Scientist: Which surface of Schizosaccharomyces pombe sulfiredoxin does this 89-residue minibinder cover?

Target: MTSIHTGSNNNIVELDMSELIRPIPPVLDMNKVNSMMETMTGKTPPASCGLTSEDLEAGELPPVDVLTFKKSGKPYYFAFGGCHRLRAHDEAGRKKVRCKLVNCSPNTLRLYLGASANKFLDSD

Starting binder: SLSNVALFRLSYGYTQAGRIDDAKYYADILADRYLEKYKNNPKLVDALKNPSADVSVDDFPGPPTPDDILMMIFAQFYKVVKKLKKENQ

Modelled complex:
Amino acid sequence: MTSIHTGSNNNIVELDMSELIRPIPPVLDMNKVNSMMETMTGKTPPASCGLTSEDLEAGELPPVDVLTFKKSGKPYYFAFGGCHRLRAHDEAGRKKVRCKLVNCSPNTLRLYLGASANKFLDSD
Amino acid sequence: SLSNVALFRLSYGYTQAGRIDDAKYYADILADRYLEKYKNNPKLVDALKNPSADVSVDDFPGPPTPDDILMMIFAQFYKVVKKLKKENQ
Repeated sequence: MTSIHTGSNNNIVELDMSELIRPIPPVLDMNKVNSMMETMTGKTPPASCGLTSEDLEAGELPPVDVLTFKKSGKPYYFAFGGCHRLRAHDEAGRKKVRCKLVNCSPNTLRLYLGASANKFLDSD
Repeated sequence: SLSNVALFRLSYGYTQAGRIDDAKYYADILADRYLEKYKNNPKLVDALKNPSADVSVDDFPGPPTPDDILMMIFAQFYKVVKKLKKENQ
């Protein structure tokens, strides 16, 4: 059991990076991305795919904040930030990323993005 | 005066329309509001000023309010607006 250690509603899960919708393009400092990759991998050279268990033991990056809601029974996962961590995971060949889920209403995306939200919400 | 959500929606909409001067005008207003709101939290101030900085739900002293979440979204978006403005000069 993960204890309640910060007094907040922490909901940390692993998601496939392909499940994340990223409405805001990244602006990256590649020195920061490389530093994060070194933390994740313990500065070992990149191996072929499958490096994930050693990455967890060498060090973990903070989870990426993800807004989540359901629409027509389908879960949606939006990452508005975390661009450096997401790039570091991609460059390290990681398929999954630790995410801190923030529950919101189905209309939250439309509240913030207006009509532009429609391109991210599939009709069923 | 316009709400923070309205300022963000205007700025985002103008960015999508390619009207970067208008987008930055409204983004700068919202940034000034958040710089004042979070003036005593150096990490949050840095997130609005430093293109390399990130902000997390954990950077707030308690559970994030809806406006705190909007600030997190805005901080990332503001980097984009500033980059686009610079590229259009």

Colleague: A hydrophobic patch spanning helix, strand and loops, bordered by charged residues. All structures and outcomes here are computed predictions, unconfirmed by experiment.

Scientist: Take binder V to F at position 5 and F to M at 8, which touch target L111 and Y112 respectively. Is binding up, down or flat?

Colleague: Flat, as predicted, so the parent sequence stays. F5 adds target Y112, while M8 only grazes Y112 and L113. Gain and loss may cancel.

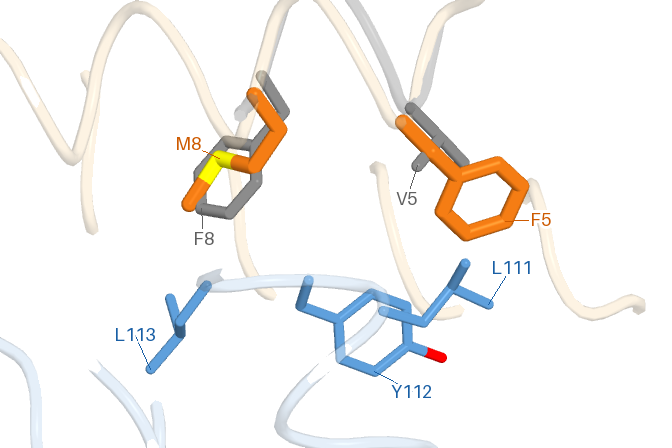
Binder V to F at 5 and F to M at 8 by target L111, Y112 and L113, with old side chains gray, new orange and target blue. Only one of the repeated predictions is pictured each time, with dashes for its possible hydrogen bonds; the discussion ignores those that don't recur across predictions.

Scientist: Does V to R at 55 with V to W at 80 help or harm? V55 skims target D65; V80 meets target P25.

Colleague: Neither, in the model, and neither is kept. W80 adds target I24 and V27, but R55 nears target K32, where repulsion may offset that.

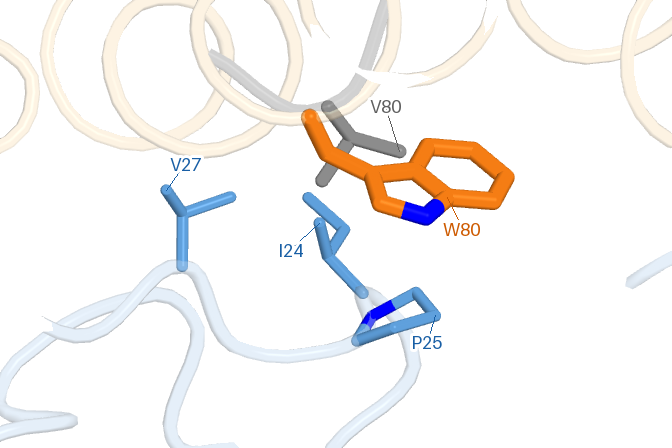
Binder V to W at 80 by target I24, P25 and V27.

Scientist: Characterise S to Y at 52 with F to H at 77. S52 hydrogen-bonds to target D29 and K32; F77 rests against target I24.

Colleague: Favourable: predicted binding improves, and this becomes the parent sequence. Y52 keeps its backbone bond to target K32 and lies across V27, L28, D29 and H84, while H77 hardly reaches target I24. The broad tyrosine ring plausibly helps, though the mutations come together.

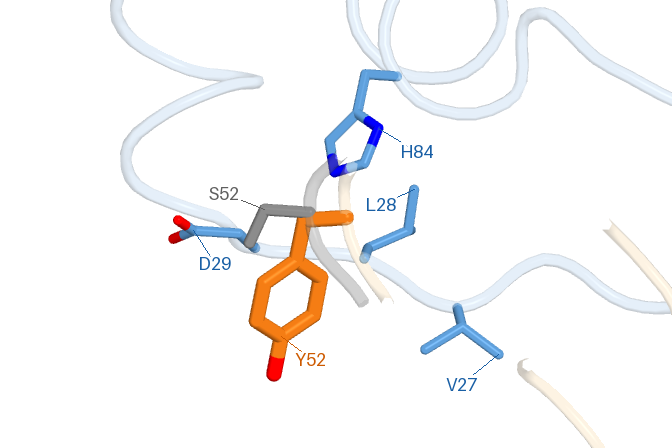
Binder S to Y at 52 by target V27, L28, D29 and H84.

Scientist: Does V to F at 57 with P to D at 63 gain or lose affinity? V57 contacts target D65 and V102; P63 brushes target H5.

Colleague: No change is predicted, so the parent sequence stands. F57 adds target V66, L67 and K100, and D63 has no steady partner. Hydrogen bonds lost elsewhere may balance the extra packing.

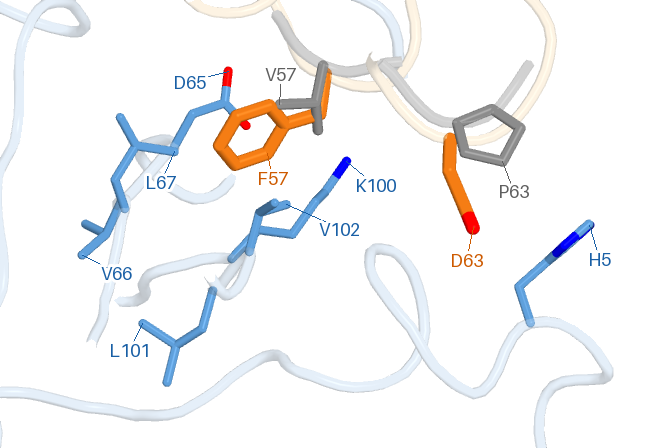
Binder V to F at 57 and P to D at 63, with target H5, D65, L67 and V102.

Scientist: Judge R to I at 9, Y to S at 52 and Q to F at 76. R9 touches target L111 and Y112, Y52 the patch around target V27, and Q76 target I24, F80 and the P25 backbone. Does binding drop?

Colleague: Yes, predicted binding drops sharply, and the mutant is discarded. The binder shifts. I9 loses target Y112, S52 keeps only its backbone bond, and F76 reaches target G81 but cannot hydrogen-bond to P25. Any of these could contribute.

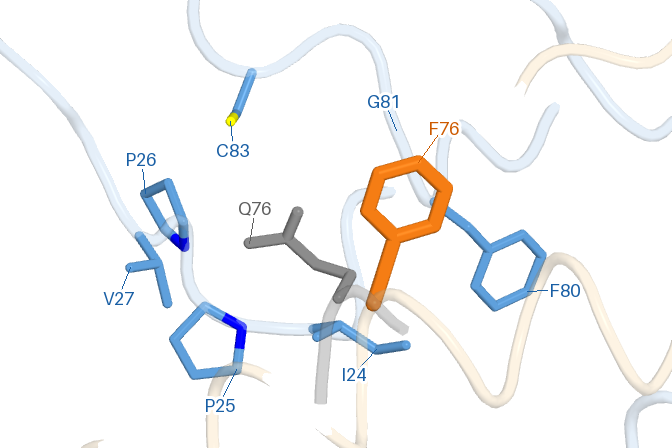
Binder Q to F at 76 by target I24, P25, F80 and G81.

Scientist: Up, down or flat after L to I at 70, I to T at 73 and K to I at 83? L70 touches target Y112, I73 target F80 and Y112, and K83 target V27.

Colleague: Far down, by prediction, so none is kept. I70 and I83 retain their partners, but T73 loses target Y112. A smaller, polar side chain probably suits this aromatic patch poorly, though its effect isn't isolated.

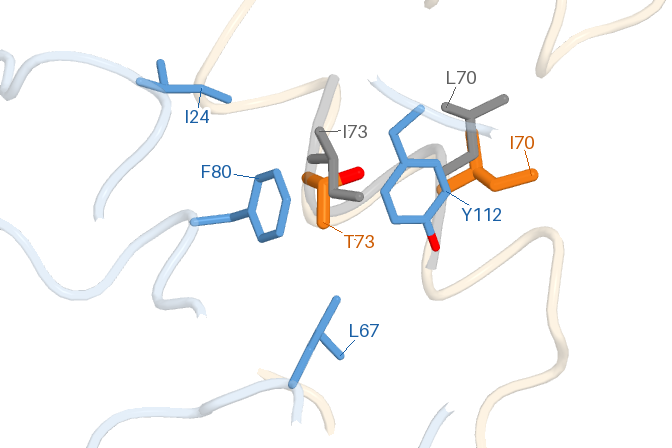
Binder I to T at 73 and L to I at 70 by target F80 and Y112.

Scientist: Tell me plainly whether Y to M at 12 with I to M at 69 helps or harms. Y12 touches target L113 and bonds to the P23 backbone; I69 meets target L67.

Colleague: It harms modelled binding and is dropped. M69 still meets target L67, but M12 lacks the hydrogen bond and scarcely reaches target L113, suggesting the ring and hydroxyl matter.

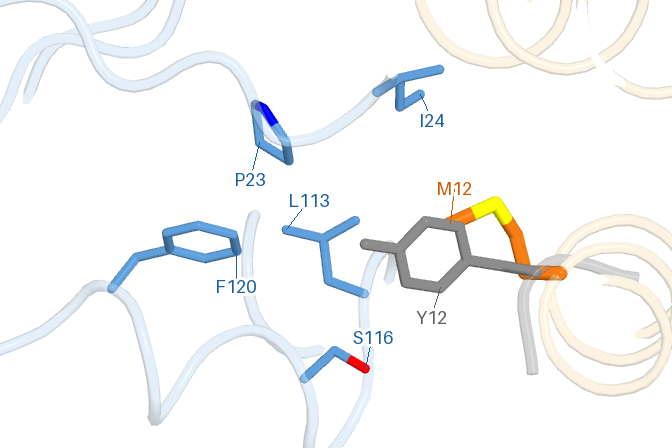
Binder Y to M at 12 by target P23 and L113.

Scientist: Characterise Y to S at 52, S to Y at 56 and H to L at 77. Y52 covers its patch, S56 bonds to target D65, and H77 grazes target I24.

Colleague: Neutral: predicted binding is about the same, so the parent sequence stays. S52 bonds to target D29, and L77 remains peripheral. Y56 finds target C49 and R85, perhaps compensating for the lost ring.

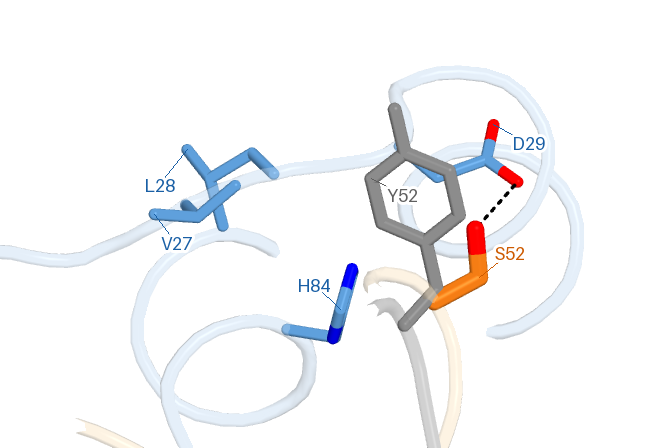
Binder Y to S at 52 by target V27, L28, D29 and H84.

Scientist: Is affinity gained or lost with R to W at 9, beside target L111 and Y112, and H to V at 77, near target I24?

Colleague: A large loss is predicted, and neither stays. V77 rests on target I24, while W9 moves to target L113, G114 and A115. Binder Y12 and Q76 lose their bonds to target backbone, so the bulky ring may unsettle the interface.

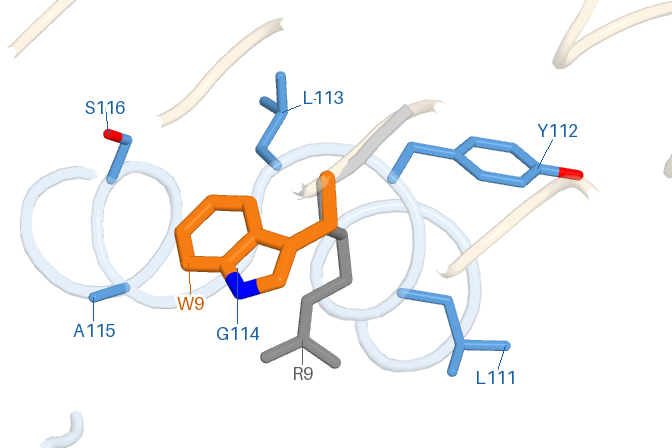
Binder R to W at 9 by target L111 through S116.

Scientist: Judge D to E at 22, D to E at 46 and L to K at 84, all without steady target contact. Does binding drop?

Colleague: No, predicted binding climbs slightly, making this the parent sequence. The new residues have no steady partners either, so contacts don't explain it.

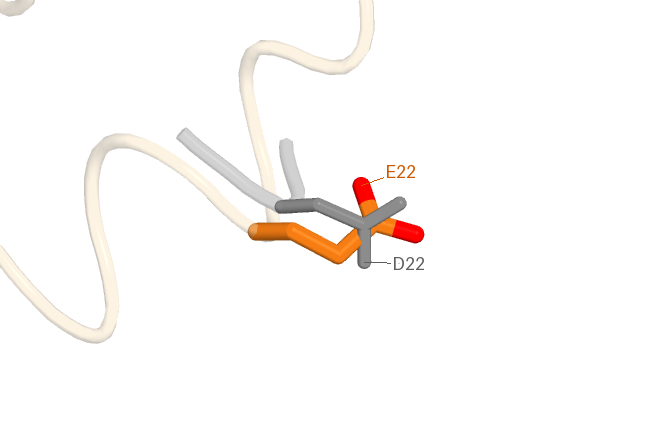
Binder D to E at 22, with no target residue close enough to draw.

Scientist: Up, down or flat after D to E at 54 and P to E at 66? D54 contacts target G81, G82 and R85; P66's backbone bonds to target Y112.

Colleague: Flat in the prediction, so neither is kept. Binder E54 retains the salt bridge to target R85 and adds hydrogen bonds to C83 and H84; E66 bonds further with target Y112. The cost of ordering and desolvating glutamates may absorb the benefit.

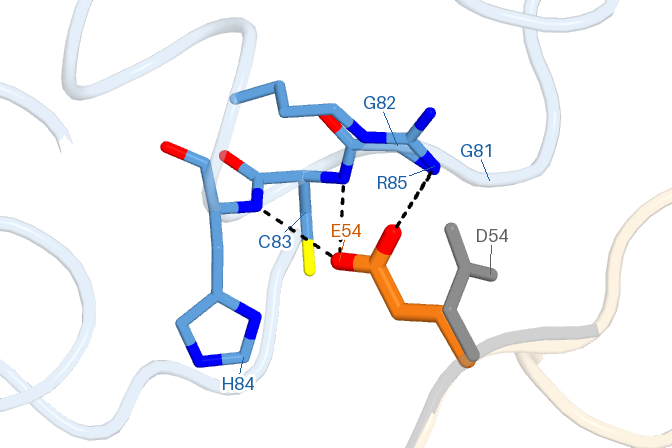
Binder D to E at 54 by target G81 through R85.

Scientist: Does Y to S at 52 with H to F at 77 help or harm? Y52 spans target V27 to D29 and H84; H77 skims target I24.

Colleague: It harms predicted binding and is set aside. S52 bonds to target D29 and F77 regains target I24, apparently too little to replace the tyrosine's packing.

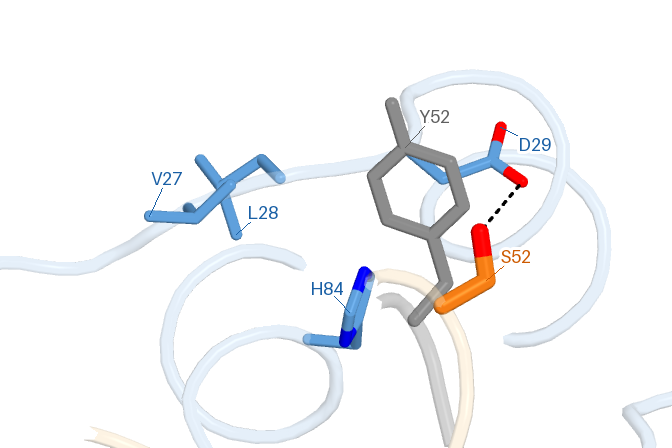
Binder Y to S at 52 by target V27, L28, D29 and H84.

Scientist: Characterise K to A at 43 with K to Y at 85. Neither lysine steadily touches the target.

Colleague: Favourable: modelled binding improves, giving a new parent sequence. Neither replacement makes steady contact. Binder V57 gains target K100 and binder S56 loses its bond to target D65, which leaves the improvement unexplained.

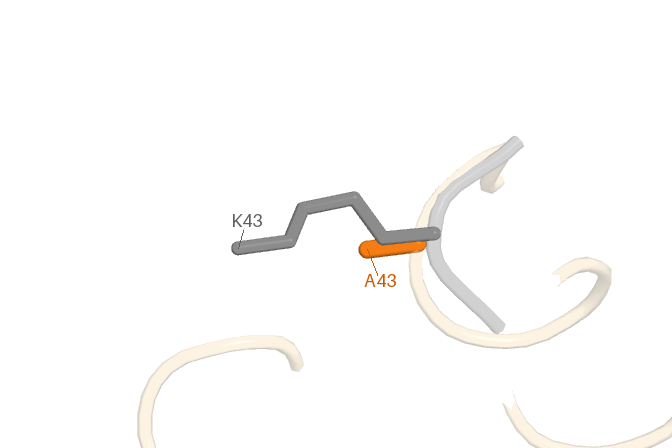
Binder K to A at 43, with no target residue close enough to draw.

Scientist: Does Y to S at 52 with D to E at 54 gain or lose affinity? Y52 covers the same patch; D54 bonds to target G82 and R85.

Colleague: It loses predicted affinity and isn't kept. Binder E54 again adds bonds to target C83 and H84, while S52 bonds to target D29 without the ring's packing. Since the earlier mutant carrying E54 is neutral, losing tyrosine is the likelier cause.

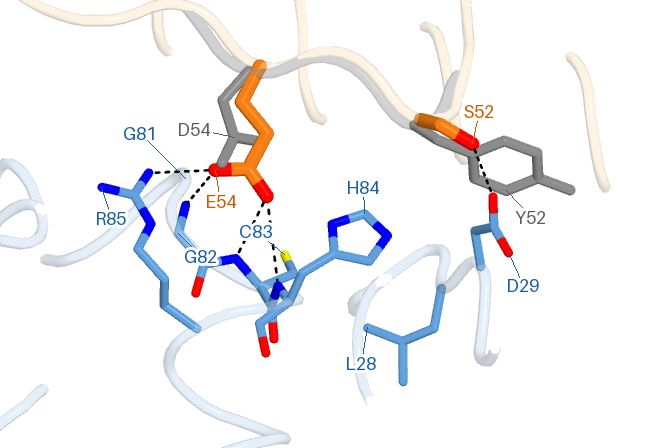
Binder D to E at 54 and Y to S at 52 by target D29, G82, H84 and R85.

Scientist: Which design is best overall?

Colleague: The one carrying E22, A43, E46, Y52, H77, K84 and Y85, predicted to bind far better than the start, with a confidently modelled interface: SLSNVALFRLSYGYTQAGRIDEAKYYADILADRYLEKYKNNPALVEALKNPYADVSVDDFPGPPTPDDILMMIFAQHYKVVKKKYKENQ

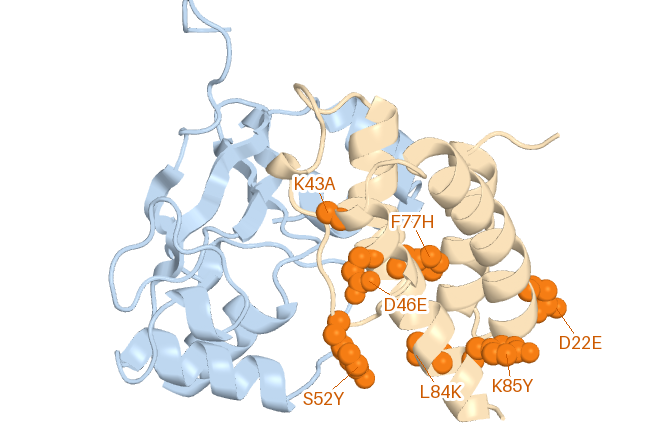
The final complex, target pale blue and binder pale orange, with side chains that differ from the start as orange spheres.

Scientist: What does this target want from a binder?

Colleague: The predictions favor hydrophobic side chains at binder 5, 8, 69, 70 and 73 against target L67, F80 and L111 to L113, with tyrosines at binder 12 and 52. They favor glutamine at 76 for the target's P25 backbone, arginine at 9 against target Y112, and acids at 54 and 58 facing target R85 and K100.

Judging from combined mutations, avoid isoleucine or tryptophan at binder 9, methionine at 12, threonine at 73, phenylalanine at 76, and serine at 52 without new packing nearby. Extra contacts alone don't guarantee better predicted binding.